Designing a minibinder against a bacterial glycosyltransferase subfamily 4-like N-terminal domain-containing protein

Target sequence: MKKVVMIAGPWHPVPPIKGAAVETWIYEVCKRLIKYQAHVISIGSEFLPEREFKDGIFFYRINFGRLYKRIFQKFLGWDVYSYDDRILKILKKLDLIF

Starting binder, the first incumbent: QISLVELFESGKFKPSAPYSFIAIIDVADEDEAYKVSSDFREIIKDMLSENKIISADPYYDEKKGILILVIRPKASDKKKSV

Predicted starting complex, target first:
């Protein structure tokens, strides 16, 4: 079964805890990818596990801790590369690009 | 080797940009890339028609055998506050 990796922005987890239209949309798309093995990389939350398999979807959630999250909301632009670095590490483990 | 960092630096996509997300799929050739792109558009067709998503733009990397779909929501001038 062919793998598909969905990469979400750094704002809300997938599925989201609070109303977040894009992250909800990503989750709905993943559930509809029945021909594919769906993998989702997103920001994490205290209320969600870092790794999860649910609804036929593999979840990879990136956590920065509570204090870092508060600072992250104020300085979102400079944190982008840190999130992107962690995405790359997950992608290398999945052997999907290299 | 092409890395995701190289793709970001080329300006082709930015996964951390607001309301954008990316799908990465292994494909054997350009014909499969086209087929997979069509499958994706069919799956998200009703979401596109609801004006939530503007485009799903394919970028086929022949050297690595991957299809990258950059999916852009309807333009937004606002950051999420939550």
């Amino acid at each position: 079964m062919k793998k598909v990796v969905m990469i979400a922005g750094p704002w809300h987890p997938v599925p989201p805890i609070k109303g977040a239209a894009v992250e909800t949309w990503i989750y709905e798309v993943c559930k509809r990818l029945i021909k594919y093995q769906a993998h989702v990389i997103s920001i994490g939350s205290e209320f969600l596990p870092e790794r999860e398999f649910k609804d036929g979807i593999f979840f990879y959630r990136i956590n920065f801790g509570r204090l870092y999250k508060r600072i992250f909301q104020k300085f979102l632009g400079w944190d982008v590369y840190s999130y992107d670095d962690r995405i790359l590490k997950i992608l290398k483990k999945l052997d999907l690009i290299f | 080797q092409i890395s995701l960092v190289e793709l970001f630096e080329s300006g082709k996509f930015k996964p951390s940009a607001p309301y954008s997300f990316i799908a990465i799929i292994d494909v054997a050739d350009e014909d499969e890339a086209y087929k997979v792109s069509s499958d994706f558009r069919e799956i998200i067709k009703d979401m596109l028609s609801e004006n939530k998503i503007i485009s799903a733009d394919p970028y086929y990397d022949e050297k690595k055998g991957i299809l990258i779909l950059v999916i852009r929501p309807k333009a937004s001038d606002k950051k999420k506050s939550v």

All structures and outcomes here were predicted computationally, and none was tested in the laboratory.

1. The model suggested that F8M, I44A and M47E together lowered affinity. M8 reached beyond target D84 to I87 and L88, but A44 and E47 both lost target V29, lying against W25 instead or alone. Stripping hydrophobic cover from that target helix may have outweighed the gain.

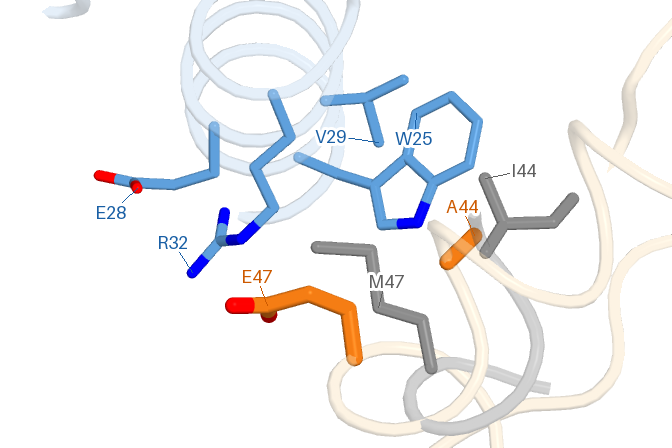
M47E and I44A beside target W25, E28, V29 and R32, with old side chains gray, new ones orange and target residues blue. In every panel, a dashed line is a polar contact in that particular model; some don't hold up in repeat predictions, and the text doesn't count them.

2. Applied to the starting binder, Y19F, V36L and I66T were predicted to harm binding. Positions 19 and 66 had only skimmed the target. V36, however, had rested against target Y36, which L36 merely grazed, and binder D39 lost its hydrogen bond to that tyrosine. The longer leucine may have fitted poorly.

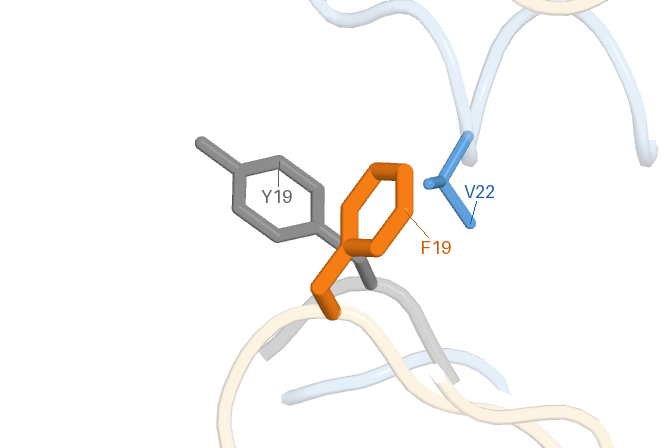
Y19F beside target V22.

3. For F40Y alone, the computed effect on binding was unfavorable. F40 had lain against target V4, M6, V29 and L33, whereas Y40 kept only V29 and L33. This hydrophobic patch between strand and helix probably had neither room nor a partner for a hydroxyl.

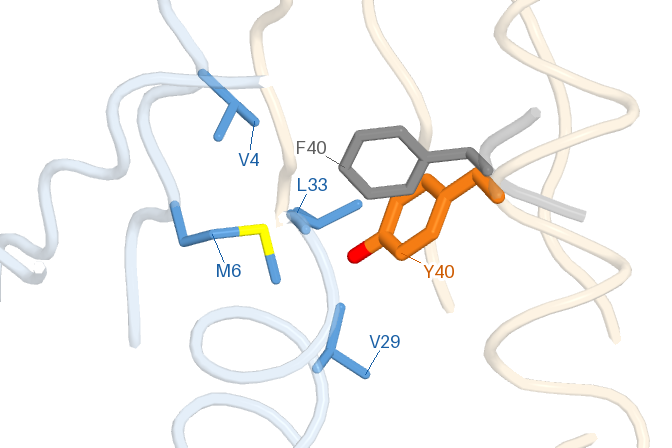
F40Y with target V4, M6, V29 and L33.

4. The model suggested that L4Y, S16W and V27D left affinity far lower. W16 pressed against target G9, P10, W11, Y83 and D84, and D27 made a backbone hydrogen bond to target K2. Y4 traded target L88 for I97. These mostly added contacts did not explain so large a loss.

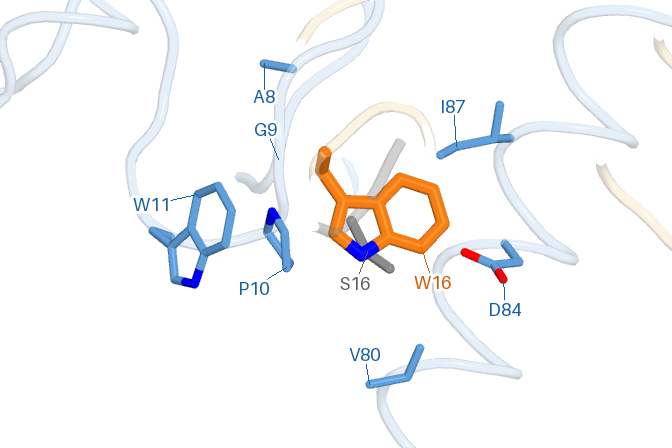
S16W with target A8, G9, P10, W11, V80, D84 and I87.

5. Q1T, F8L and V27I were predicted to be detrimental to binding. Position 1 stayed clear of the target, and I27 lost a faint contact with target K2. L8 touched target L88 where F8 had touched D84, while binder I44 came away from target V29. No single cause stood out.

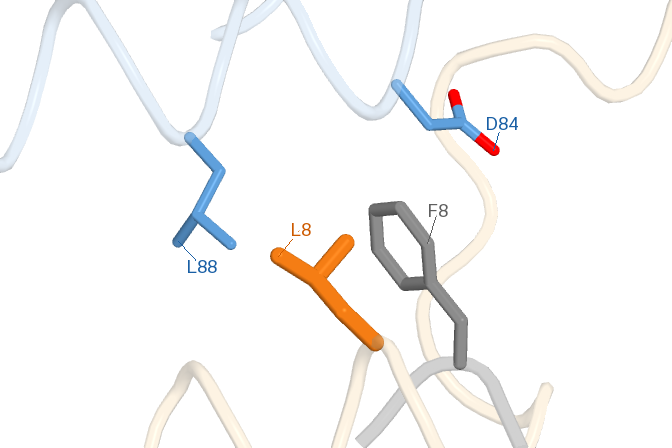
F8L with target D84 and L88.

6. The computed effect of I22V was roughly neutral, and the incumbent stayed. V22 lost side-chain contact with target I7 but kept the backbone hydrogen bond to it. Strands pair through their main chains, which may explain why a smaller side chain was tolerated.

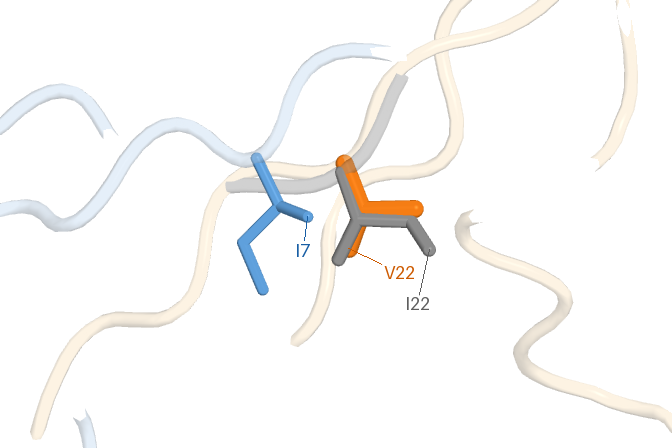
I22V beside target I7.

7. The model suggested that D26M, F40V and D46W weakened binding. M26 gave up a backbone hydrogen bond to target K2 and leaned on L96. W46 still touched target R32 but could not form the aspartate's salt bridge. The small V40 left the patch F40 had covered, only brushing target L33. Any of these losses could have mattered.

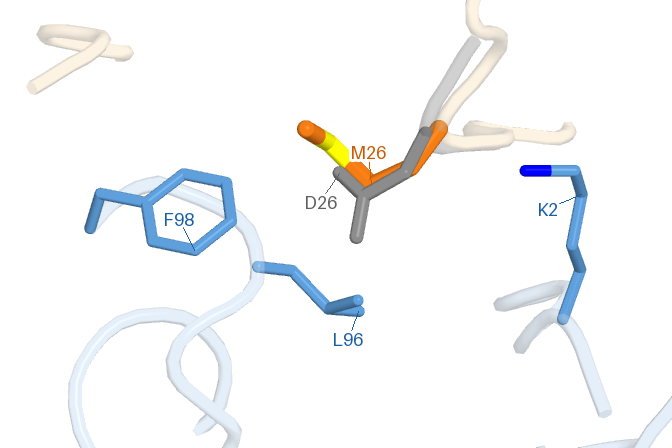
D26M with target K2, L96 and F98.

8. Applied alone, I24L was predicted to benefit binding, and this variant became the incumbent. L24 kept the backbone hydrogen bond to target V5 and the contacts with I7 and L91, while losing I97. The contacts did not explain the gain, although leucine, which branches farther from the backbone, may have fitted more comfortably.

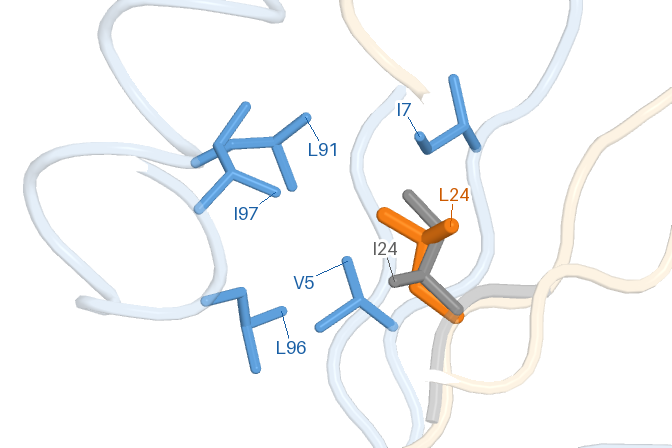
I24L with target V5, I7, L91, L96 and I97.

9. On the I24L background, M47L, N51L and P73I had an unfavorable computed effect. M47 had spanned target W25, E28, V29 and R32, but L47 retained only R32. L51 newly reached target A21 and W25, and I73 touched V22 as the proline had. Binder V36 and D39 also lost target Y36, so helix 2 may have sat less well.

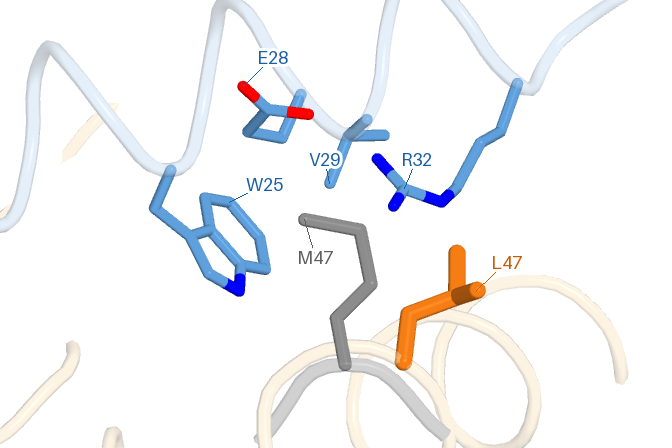
M47L with target W25, E28, V29 and R32.

10. The model suggested that N51L by itself lowered affinity. N51 had made no lasting target contact. L51 lay against target W25, but binder F40 lost target V29. The new contact may have come at the expense of more central packing.

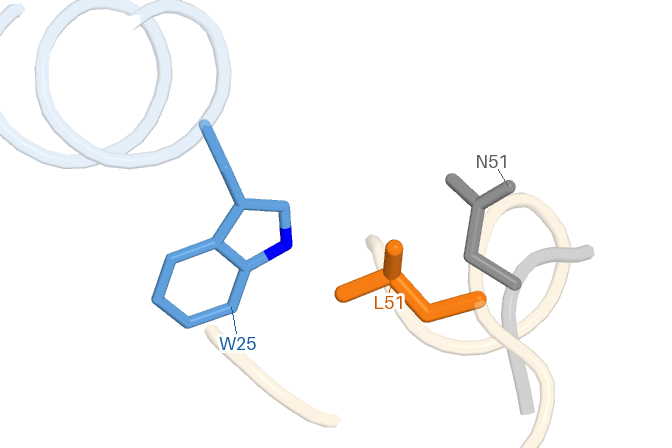
N51L beside target W25.

11. P15W, D39I and I44D were predicted to impair binding. The binder shifted, with W15 spreading over target I7 through W11 and hydrogen-bonding to D84. D44 hydrogen-bonded to target W25, while I39 lost the aspartate's bond to target Y36. Placing a charge beside a largely hydrophobic helix face may also have been costly.

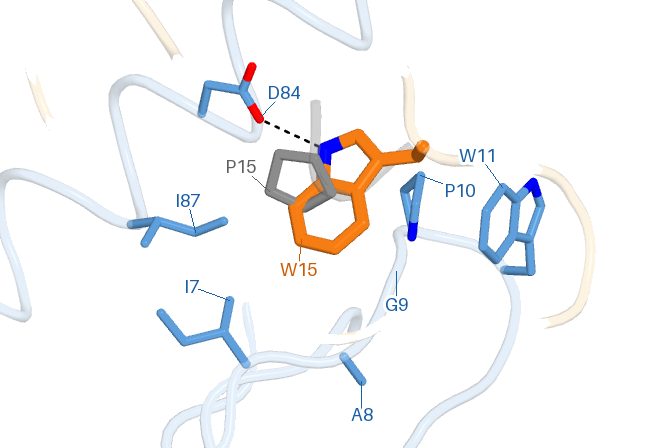
P15W with target I7, A8, G9, P10, W11, D84 and I87, the old binder laid onto the new pose.

12. For S16N, L24E and F40H, the computed effect was strongly unfavorable. The model could not place this variant reliably, so its contacts were unknown. In the incumbent, S16 had touched target P10, L24 had met I7 and L91, and F40 had covered M6, V29 and L33. Making both hydrophobic anchors polar was a plausible cause.

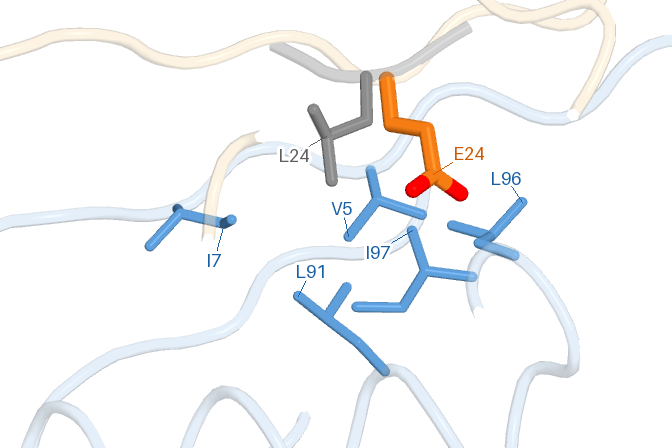
L24E with target V5, I7, L91, L96 and I97, the variant laid onto the earlier design's pose.

13. The model suggested that I22L, P73I and K79N raised affinity, and all three joined I24L in the incumbent. L22 preserved the backbone bond to target I7, and N79 just reached target A21. I73 extended the proline's contact with target V22 to A21 and W25. That broader hydrophobic cover may have helped, but P73I was never isolated and had also appeared in the weaker-ranked variant 9.

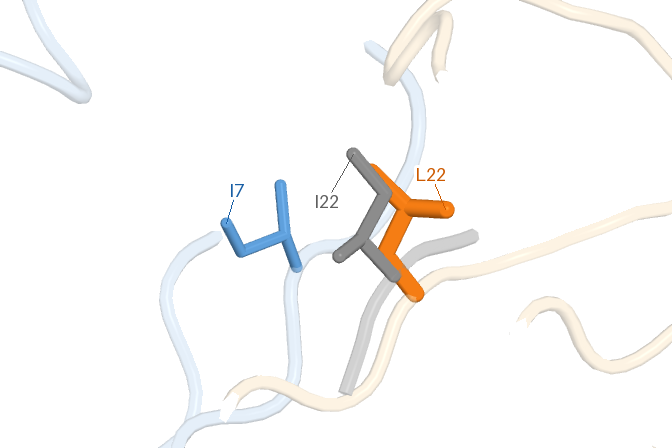
I22L beside target I7.

14. D26K, I43E and M47L were predicted to improve binding and were carried into the incumbent. K26 kept the backbone bond to target K2 and added a salt bridge and hydrogen bond with target D95. I43 had rested on target R32, L33 and Y36; E43 lay along L33, I34 and K35, hydrogen-bonding to the backbone of the latter two. Unlike in variant 9, L47 retained the methionine's contacts. The new polar pairings offered a likely explanation, though their shares could not be separated.

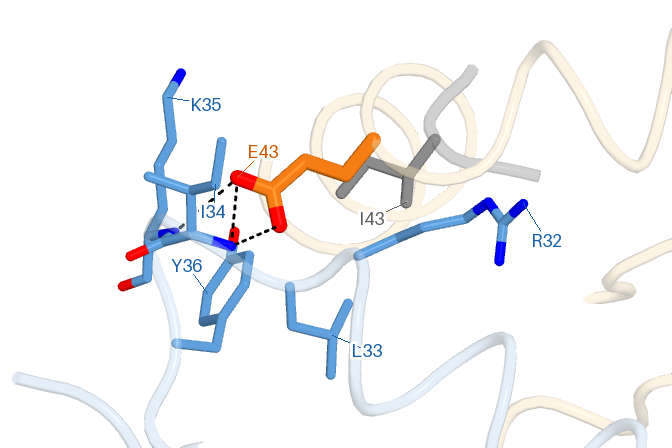
I43E with target R32, L33, I34, K35 and Y36.

15. On this incumbent, the computed effect of N51L was unfavorable. Leucine again reached target W25, which asparagine had not, but the binder shifted. Binder V36 lost target Y36, and D39 lost a salt bridge to target K35. As in variant 10, the added contact seemed to disturb others.

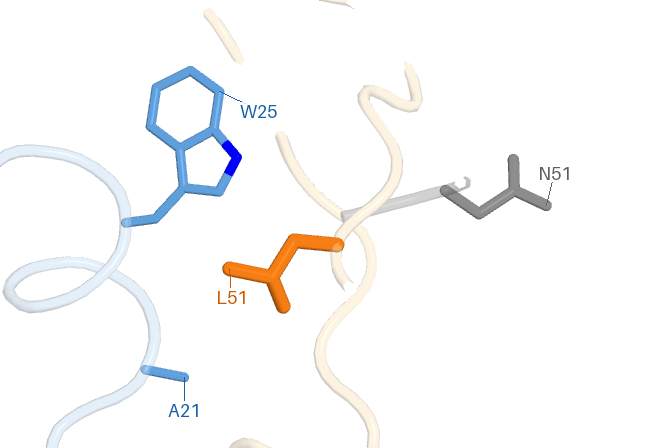
N51L with target A21 and W25, the old binder laid onto the new pose.

16. The model suggested that K78I left affinity about where it was, so it was not kept. I78 touched target A21, where lysine had made no stable contact. Meanwhile binder K35 came near target K35, and repulsion between them may have offset any gain.

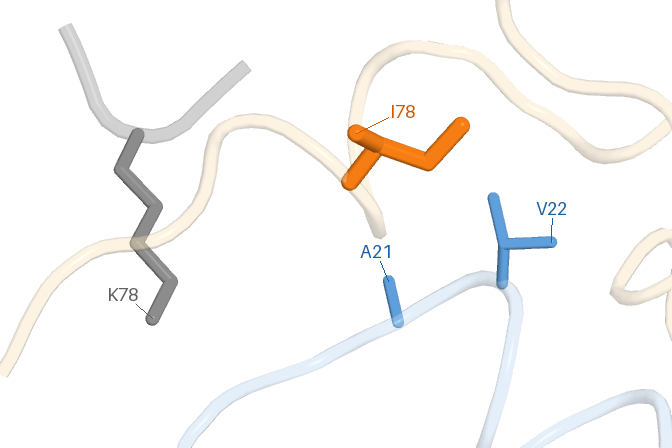
K78I with target A21 and V22, the old binder laid onto the new pose.

17. E43I, L48E and N51L were predicted to be detrimental to binding. I43 touched target V29, R32 and L33 but could not make glutamate's hydrogen bonds to the backbone of target I34 and K35. Position 48 stayed off the target, and L51 met target A21 and W25. Because N51L had already fared worse alone, this variant did not establish the value of E43.

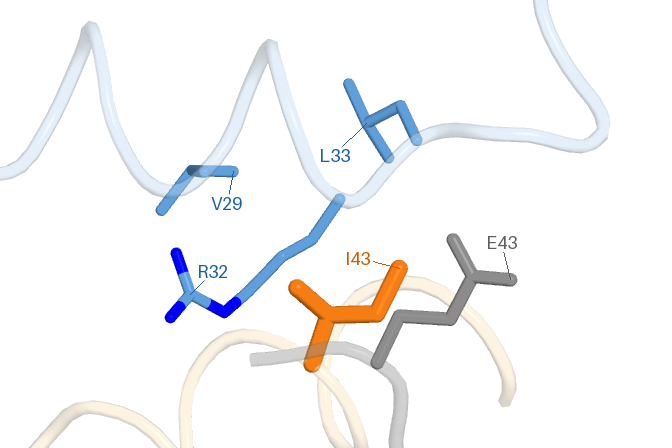
E43I with target V29, R32 and L33, the old binder laid onto the new pose.

The best design overall was variant 14, carrying I22L, I24L, D26K, I43E, M47L, P73I and K79N. Its predicted binding was far better than the starting binder's, and its interface was modelled with confidence.

Final sequence: QISLVELFESGKFKPSAPYSFLALIKVADEDEAYKVSSDFREEIKDLLSENKIISADPYYDEKKGILILVIRIKASDKNKSV

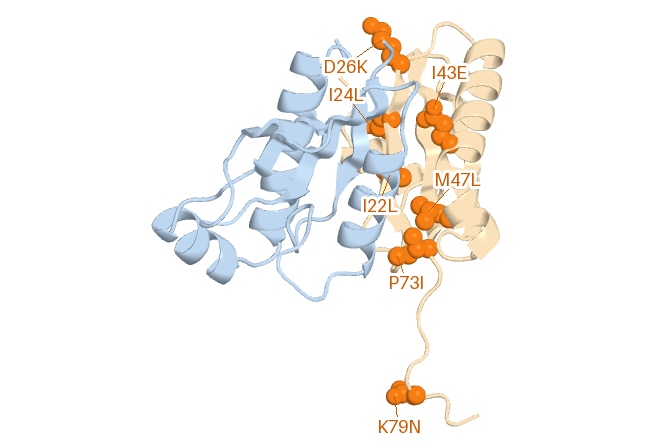
The final complex, with the target pale blue, the binder pale orange and side chains that differ from the start as orange spheres.

The predictions favored a binder that paired its first strand with target V5 and I7 through the backbones of positions 24 and 22. Position 22 tolerated different aliphatic side chains, while 24 did best with leucine against target I7 and L91. Binder L4 touched target I87 and L88 nearby. Binder F21 and F40 covered target M6 and the adjoining helix, with I44 on target V29 and L47 and I73 around target W25, all hydrophobic side chains on a largely hydrophobic surface.

At the edges, the favored design used complementary polar groups: binder K26 with target D95, E32 with target K2, D39 with target K35 and Y36, E43 with the backbone of target I34 and K35, and D46 with target R32. The predictions argued against tyrosine at 40 and leucine at 51, each tested alone. Less directly, they disfavored small or polar residues at 40 and 44, glutamate at 24 or 47, and tryptophan at 15 or 16, where extra contacts came with weaker modelled binding.